The target is a probable transcriptional regulator from Bacteroidota.

Target sequence: MDYKVVEIPGRKLIGYSIEMSLVENKTNEIWKKFMPRLKEITNAKSADLYSLQVYPNNYYLEFSPFTTFTKWAAIEIKEFENTPEGFEHMELPSGKYAVFNHKGNTEMFAKTAQYIYGEWLPNSGYELDNRPHFELLGDNYLGHENPDSEEEIWVPIK

Starting minibinder sequence: SPTEKEAAELIDYEYKEVKRRGLKPSRIIHLFYVIKGAVGTNKGLSNDSKRKLAAKIDRYIAKARRDL

This is the structural model for those sequences.
């Protein structure tokens, strides 16, 4: 699977967060809350949407599908000043990422994630860094049920 | 970091619990691919232990797939 390593500066994100687990998945709930308000955001740096997971420390060492983590639906903005009322703010830290292109539906995503975390990462020479993991949803994102949908998978490494 | 035995017991527990909660087979398959990834990420397990645990997870995935 093709990937690239990039290093980015910090990014300012706004959106909504929710506590969930993989078993009690609230992804649809948070996107239903965020998407109707997207038009209110006039200072976005791009139209790309961020689907983020903020994991507790050692999540991948003691992983369980029942462990809760913070899920975000967000967009990058130029600055936090004058943002519409009620949005939550995140400062995405600067750092290095491995970036993978994914194409497929939800089951295909699970297989891709298994490859990245279970096979690629242990053999890469990199370690996970304690920063948000995310998918970047751009022009070729067609929804998680569409087998032709494309998105980037951003893995924080050090 | 868990031992191979501890990880195997946890995987058995996780399967039992998702069945008890009544998760659909397609959801169980998805979750067990994620668990398989997490096992592979764990640096405290030997490659042999990872292989044995992955085989156990694959058997659960196959079991859930038969229920589709």
């Amino acid at each position: 699977m093709d990937y690239k390593v990039v290093e980015i500066p910090g990014r300012k994100l706004i959106g909504y967060s929710i506590e969930m687990s993989l078993v009690e998945n609230k992804t649809n709930e948070i996107w239903k809350k965020f998407m109707p308000r997207l038009k209110e955001i006039t200072n976005a740096k791009s139209a790309d949407l961020y689907s983020l997971q903020v994991y507790p420390n050692n999540y991948y060492l003691e992983f369980s599908p029942f462990t809760t983590f913070t899920k975000w639906a967000a967009i990058e903005i130029k600055e936090f000043e004058n943002t519409p009322e009620g949005f939550e703010h995140m400062e995405l830290p600067s750092g290095k990422y491995a970036v993978f292109n994914h194409k497929g539906n939800t089951e295909m995503f699970a297989k891709t994630a298994q490859y990245i975390y279970g096979e690629w990462l242990p053999n890469s020479g990199y370690e996970l860094d304690n920063r948000p993991h995310f998918e970047l949803l751009g022009d070729n994102y067609l929804g998680h049920e569409n087998p032709d949908s494309e998105e980037e998978i951003w893995v924080p490494i050090k | 970091s868990p031992t191979e035995k501890e990880a195997a017991e946890l995987i058995d527990y996780e399967y039992k619990e998702v069945k008890r909660r009544g998760l659909k087979p397609s959801r169980i398959i998805h979750l067990f691919y994620v668990i398989k990834g997490a096992v592979g990420t764990n640096k405290g397990l030997s490659n042999d232990s990872k292989r044995k645990l992955a085989a156990k997870i694959d058997r659960y995935i196959a079991k859930a797939r038969r229920d589709l």

Every structure and binding outcome here comes from a computed prediction of the interface, not from measurement.

The first variant, p.Tyr33Trp, is a predicted regression from the incumbent, which at this point is the starting design. Tyr33, in helix 2 of the binder, lies against target Ala110, Lys111 and Gln114. The tryptophan variant cannot be placed reliably on the target, so its contacts are unknown. The larger indole may fit this helical surface less well than the phenol ring does.

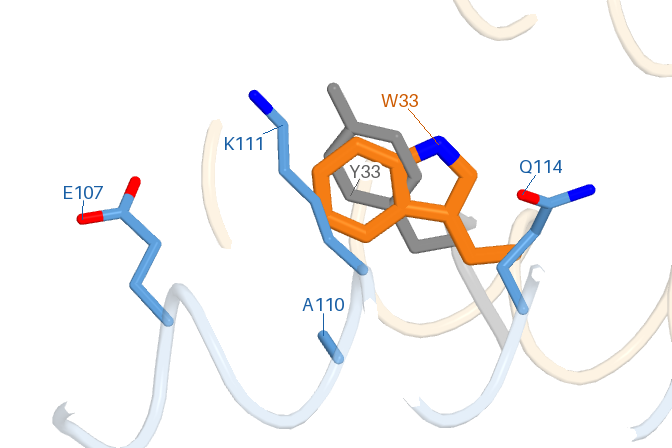
Binder mutation p.Tyr33Trp, with the old side chain in gray, the new one in orange, and target Glu107, Ala110, Lys111 and Gln114 in blue. In every panel, a dashed line is a polar contact in that particular model; the text follows the consensus of the predictions, so the two can differ.

Carrying p.Glu17Trp, the design is expected to bind more weakly than the incumbent. In binder helix 1, Glu17 rests against target Phe66. Tryptophan could in principle offer that ring an aromatic partner, but no dependable binding mode emerges, which suggests that a nearby aromatic residue does not by itself make a site suitable for a bulky hydrophobic group.

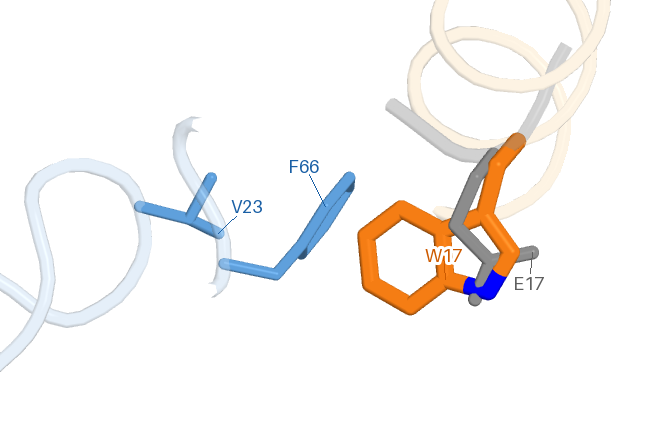
Binder mutation p.Glu17Trp, overlaid on the earlier pose, near target Val23 and Phe66.

With p.His30Ile, computed binding comes out far weaker than for the incumbent. His30 in binder helix 2 contacts target Ala110, whereas the placement of the isoleucine variant is uncertain. Isoleucine branches close to the backbone and its side chain cannot form hydrogen bonds, so either shape or lost polarity could be responsible.

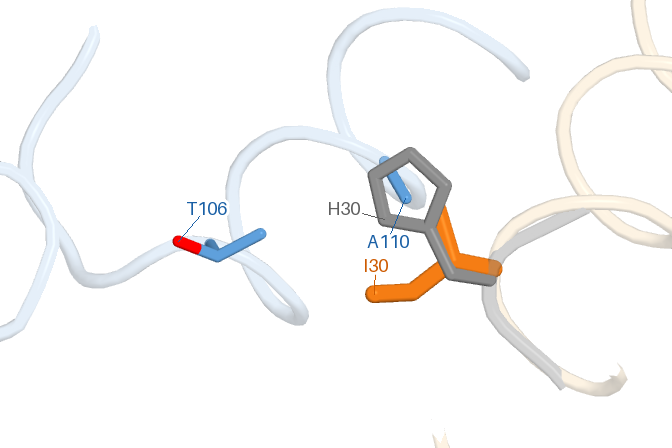
Binder mutation p.His30Ile, overlaid on the earlier pose, near target Thr106 and Ala110.

For p.Arg65Val, the prediction is that binding deteriorates sharply. Arg65 reaches from binder helix 3 to form a salt bridge with target Glu107, although it also sits near the positive charge of target Lys111. Valine removes both the attraction and the potential repulsion, and no well-defined complex results. The salt bridge plausibly outweighs the cost of the neighboring like charge.

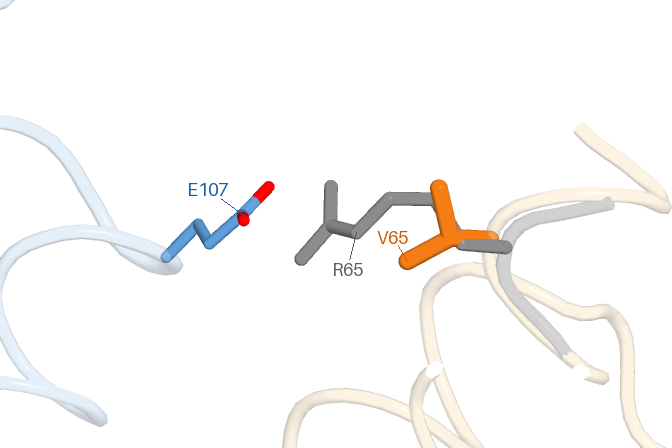
Binder mutation p.Arg65Val, overlaid on the earlier pose, near target Glu107.

Relative to the incumbent, p.Leu31Phe makes the modelled interaction with the target weaker. Leu31 in binder helix 2 makes an aliphatic contact with target Leu22. Phenylalanine is also hydrophobic, yet the variant has no trustworthy bound arrangement. A rigid, flat ring may be harder to accommodate here than a branched aliphatic chain.

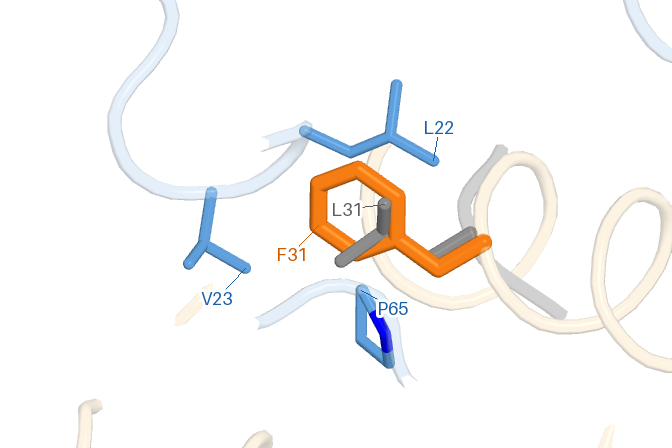
Binder mutation p.Leu31Phe beside target Leu22, Val23 and Pro65.

The p.Leu23Arg variant is a computed step down from the incumbent. Binder Leu23, in the loop between helices 1 and 2, touches target Val23. Although target Glu24 offers an opposite charge nearby, the arginine variant is too uncertainly positioned to show any pairing. Loss of a hydrophobic contact is a possible cause.

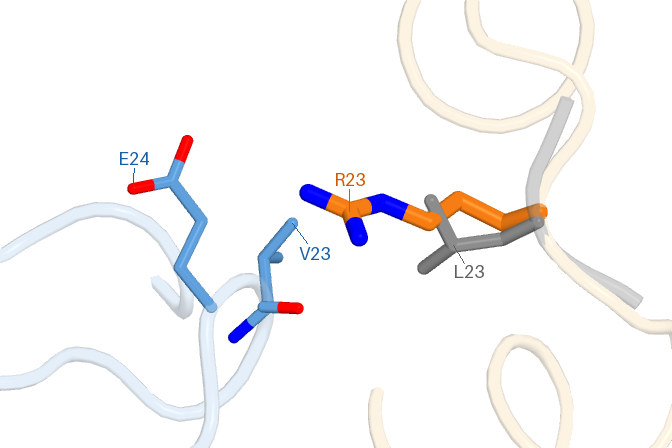
Binder mutation p.Leu23Arg, overlaid on the earlier pose, near target Val23 and Glu24.

Carrying p.Val34Tyr, the design is predicted to bind far more strongly than the incumbent. Val34 in binder helix 2 contacts target Leu22 and Phe63. Tyrosine keeps Leu22, gives up Phe63 and reaches Ala110 and Ala113 on the target helix, while binder His30 shifts from target Ala110 to Glu107. The ring probably fills space over the small alanine side chains that valine cannot reach, bridging a loop and a helix of the target. This variant becomes the incumbent.

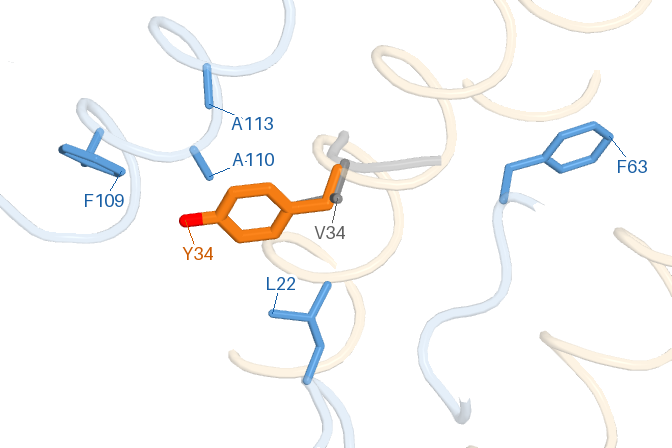
Binder mutation p.Val34Tyr among target Leu22, Phe63, Phe109, Ala110 and Ala113.

With p.Arg27Tyr, modelled binding is much weaker than for the new incumbent. Arg27 in binder helix 2 hydrogen-bonds to the backbone of target Leu22 and Val23, and the tyrosine variant finds no reliable placement. The guanidinium group can donate to several backbone carbonyls at once, an arrangement that a single hydroxyl on a stiff ring is unlikely to reproduce.

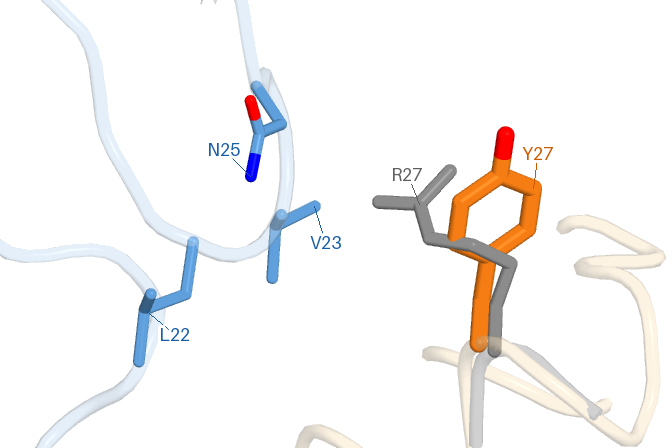
Binder mutation p.Arg27Tyr, overlaid on the earlier pose, near target Leu22, Val23 and Asn25.

The computed result for p.Gly40Gln is that binding deteriorates greatly. Gly40 in binder helix 2 only grazes target Tyr117, Gly118 and Pro122. Glutamine hydrogen-bonds to target Gln114 and presses against Gly118, and binder Glu14 gains a hydrogen bond to target Ser64. These added contacts do not explain the loss. One possibility is that the binder and target helices approach best with no side chain between them at this point.

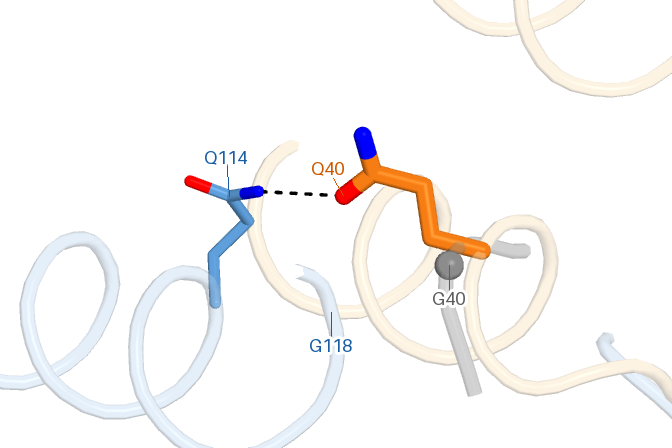
Binder mutation p.Gly40Gln beside target Gln114 and Gly118.

Relative to the incumbent, p.Glu17Phe makes the predicted interaction far weaker. Binder Glu17 lies on target Phe66, but phenylalanine leaves that ring and merely brushes target Val23. Binder Tyr13 and Tyr34 gain contacts with target Phe66 and Phe109, respectively. Meanwhile, binder Arg21 loses target Phe66, binder Leu23 loses target Val23, and binder Arg27 loses its hydrogen bond to the target Leu22 backbone. The mutation appears to unsettle the surrounding interface.

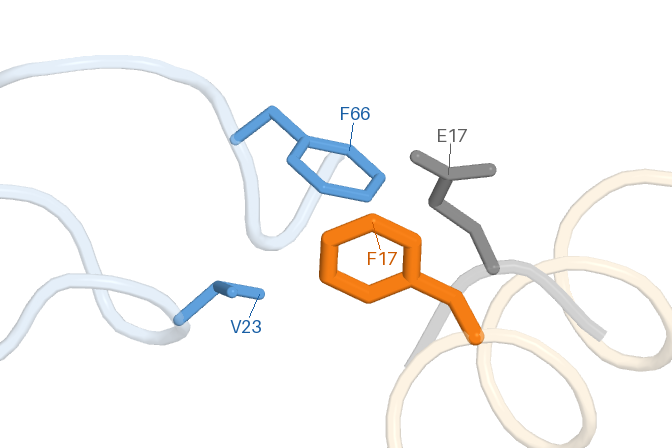
Binder mutation p.Glu17Phe near target Val23 and Phe66.

The p.Ile35Pro variant is a large predicted regression from the incumbent. Ile35 in binder helix 2 sits against target Phe63 and Pro65, and with proline the complex is poorly defined. Proline has less hydrophobic reach and lacks the backbone amide hydrogen that a helix uses, so it may both remove packing and distort helix 2.

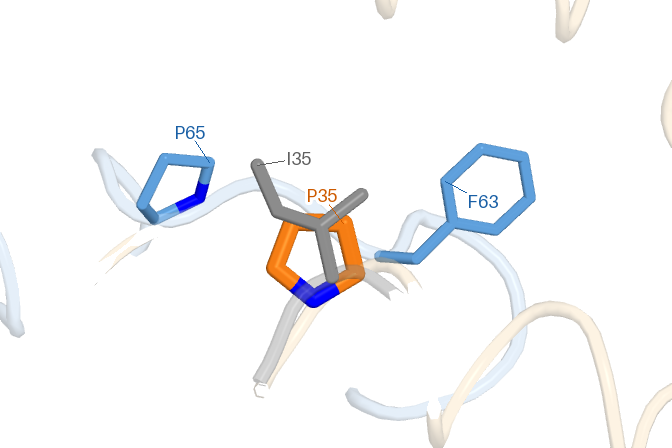
Binder mutation p.Ile35Pro, overlaid on the earlier pose, near target Phe63 and Pro65.

Carrying p.Gly40Leu, the design is expected to be a much weaker binder than the incumbent. The light contact of binder Gly40 with target Tyr117, Gly118 and Pro122 gives way to an uncertain binding mode. Since polar glutamine and nonpolar leucine both fare badly, size is a likelier problem than polarity.

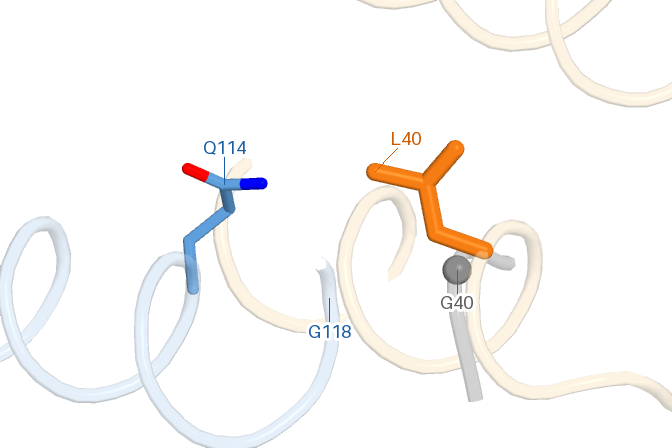
Binder mutation p.Gly40Leu beside target Gln114 and Gly118.

With p.Glu17Val, predicted binding comes out far below that of the incumbent. Valine touches target Phe66 as glutamate does, so the contacts leave the result unexplained. All three hydrophobic replacements lose ground, suggesting that glutamate's charge or flexibility matters, perhaps by supporting binder Arg21 one helical turn away.

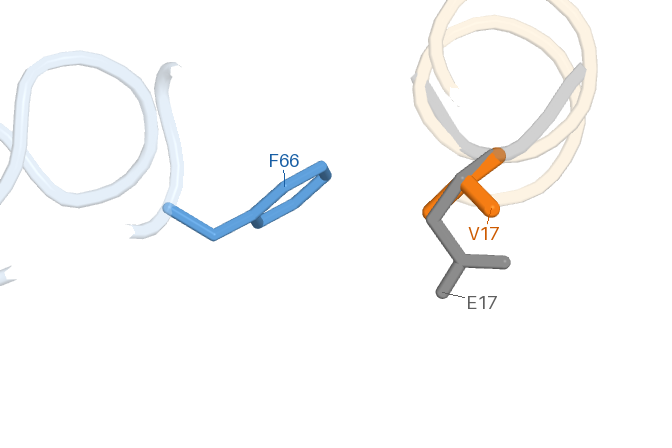
Binder mutation p.Glu17Val beside target Phe66.

For p.His30Asn, the prediction is that binding improves. In the incumbent, binder His30 rests against target Thr106 and Glu107. Asparagine forms a hydrogen bond to Thr106, keeps Glu107 and adds contact with target Ala110. A compact polar amide seems well matched to the threonine's surroundings, a reading consistent with the earlier loss for isoleucine. The mutation joins p.Val34Tyr in the incumbent.

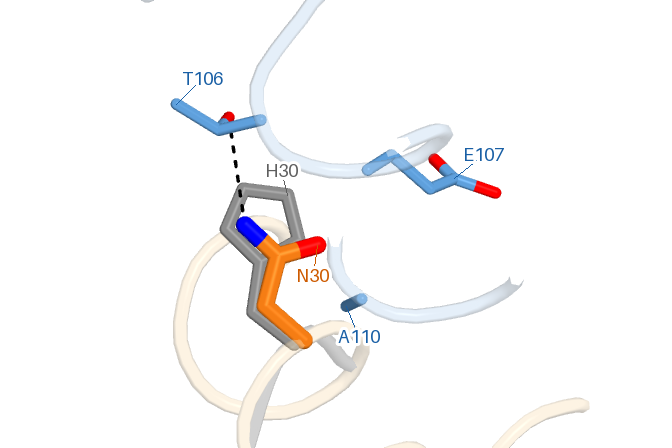
Binder mutation p.His30Asn beside target Thr106, Glu107 and Ala110.

Relative to the incumbent, p.Leu31Tyr makes the computed interaction much weaker. Binder Leu31 contacts target Leu22 and Val23. Tyrosine retains both, reaches target Pro65 and hydrogen-bonds to the Leu22 backbone, while binder Ile35 gains contact with target Phe63. Nothing in these contacts accounts for the decline, but together with the phenylalanine result it suggests that an aromatic ring crowds this site.

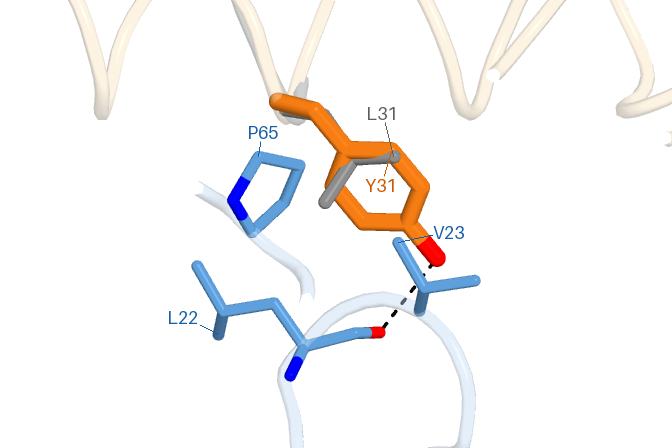
Binder mutation p.Leu31Tyr beside target Leu22, Val23 and Pro65.

The p.Lys36Leu variant shows essentially no predicted change from the incumbent. Both side chains extend from binder helix 2 to lie against target Gln114, so the positive charge appears dispensable for this contact. Target Phe63 gains binder Ile35 as a partner and loses binder Pro2, Ala7 and Leu10. The incumbent keeps lysine.

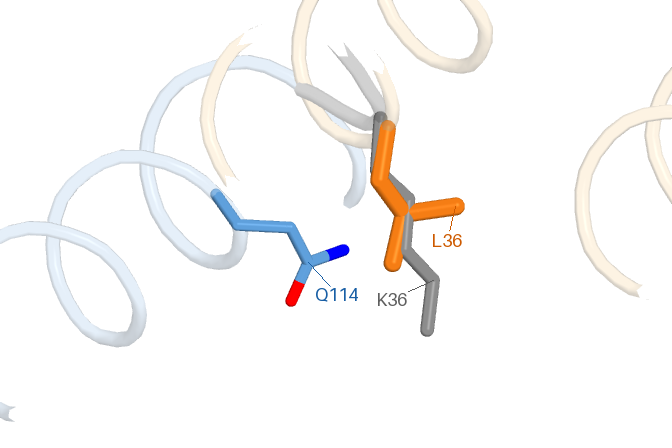
Binder mutation p.Lys36Leu beside target Gln114.

Carrying p.Glu14Thr, the design is modelled as a stronger binder than the incumbent. At this position in binder helix 1, both residues contact target Pro65 and Phe66. The differences lie nearby: binder Leu10 gains target Ser64 and Pro65, binder Ser1 gains target Leu61, and binder Pro2, Ala7 and Leu10 leave target Phe63. The shorter, uncharged side chain may let helix 1 settle more favorably along this target loop. The mutation is carried forward.

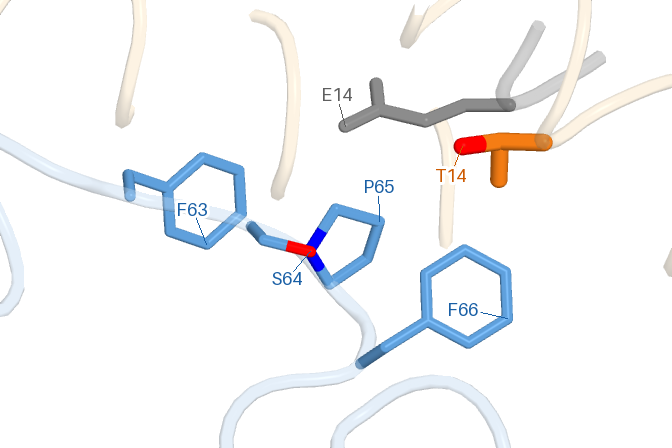
Binder mutation p.Glu14Thr beside target Phe63, Ser64, Pro65 and Phe66.

With p.Leu31Ile, computed binding comes out about equal to that of the incumbent. Isoleucine preserves leucine's contacts with target Leu22 and Val23, although binder Leu10 loses target Pro65 and binder Asn42 loses a hydrogen bond to the backbone of target Tyr60. The site seems to tolerate different branching when size and aliphatic character are conserved. Leucine is retained.

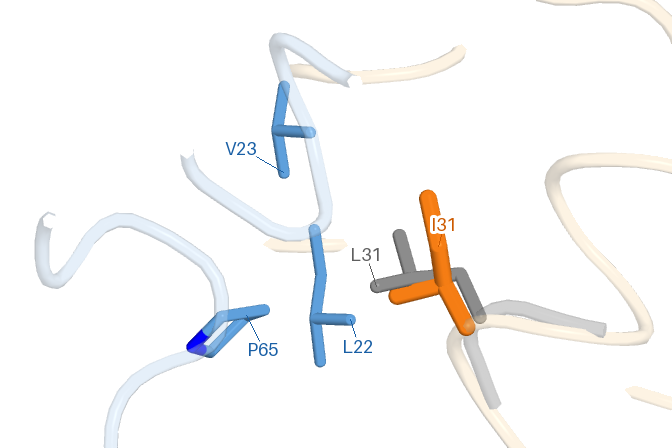
Binder mutation p.Leu31Ile beside target Leu22, Val23 and Pro65.

For p.Ser1Met, predicted binding holds steady. Ser1, at the binder's amino terminus, contacts target Leu61, whereas methionine only skims target Leu61 and Glu62. Binder Ala38 gains a contact with target Tyr60. A chain end may be too mobile to bury the longer hydrophobic side chain usefully, and the mutation is not adopted.

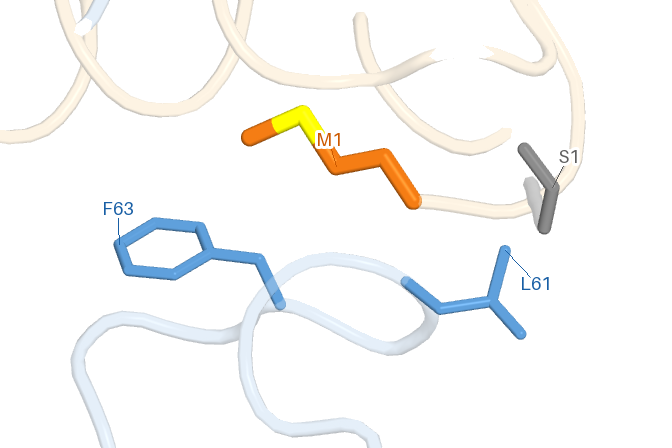
Binder mutation p.Ser1Met, with the earlier binder overlaid on the new pose, near target Leu61 and Phe63.

The best design overall combines p.Glu14Thr, p.His30Asn and p.Val34Tyr. It is predicted to bind far better than the starting design, and its interface is modelled with confidence.

Final sequence: SPTEKEAAELIDYTYKEVKRRGLKPSRIINLFYYIKGAVGTNKGLSNDSKRKLAAKIDRYIAKARRDL

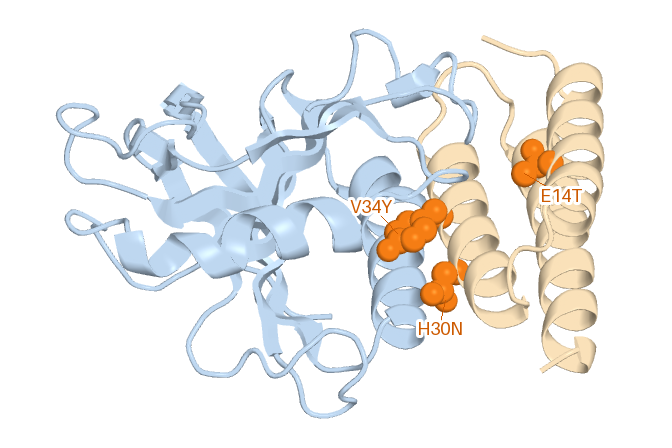
The whole final complex, with the target in pale blue, the binder in pale orange and the side chains that differ from the start as orange spheres.

Against this target, the predictions favor an interface centered on binder helix 2, with hydrophobic side chains matched to the available space. Tyrosine at binder position 34 gives the largest predicted gain and spans target Leu22, Phe109, Ala110 and Ala113 in the final complex. Binder position 31 suits leucine or isoleucine against target Leu22 and Val23. Binder Ile35 covers target Phe63 and Pro65, binder Tyr33 lies along the target helix from Glu107 to Gln114, and glycine is preferred at binder position 40, opposite target Gly118.

Around this core, the predictions favor polar residues: a small amide at binder position 30 for target Thr106, arginine at position 65 for target Glu107, and threonine at 14 and glutamate at 17 beside target Phe66. Arginine is also preferred to tyrosine at binder position 27, although its hydrogen bonds to the target backbone are not among the final contacts. The final model further includes salt bridges from binder Arg21 and Lys43 to target Glu24 and Glu127, respectively, and hydrogen bonds from binder Thr41 and Asn42 to the target backbone, but no variant mutates these residues. Binder positions 1 and 36 each tolerate the one replacement tried.

The predictions disfavor aromatic rings at binder position 31, tryptophan at 33, proline at 35, added bulk at 40, arginine at 23, and the hydrophobic replacements tried at 17, 30 and 65. Extra contacts alone are a poor guide, since p.Gly40Gln and p.Leu31Tyr both add hydrogen bonds and packing yet are predicted to bind far more weakly.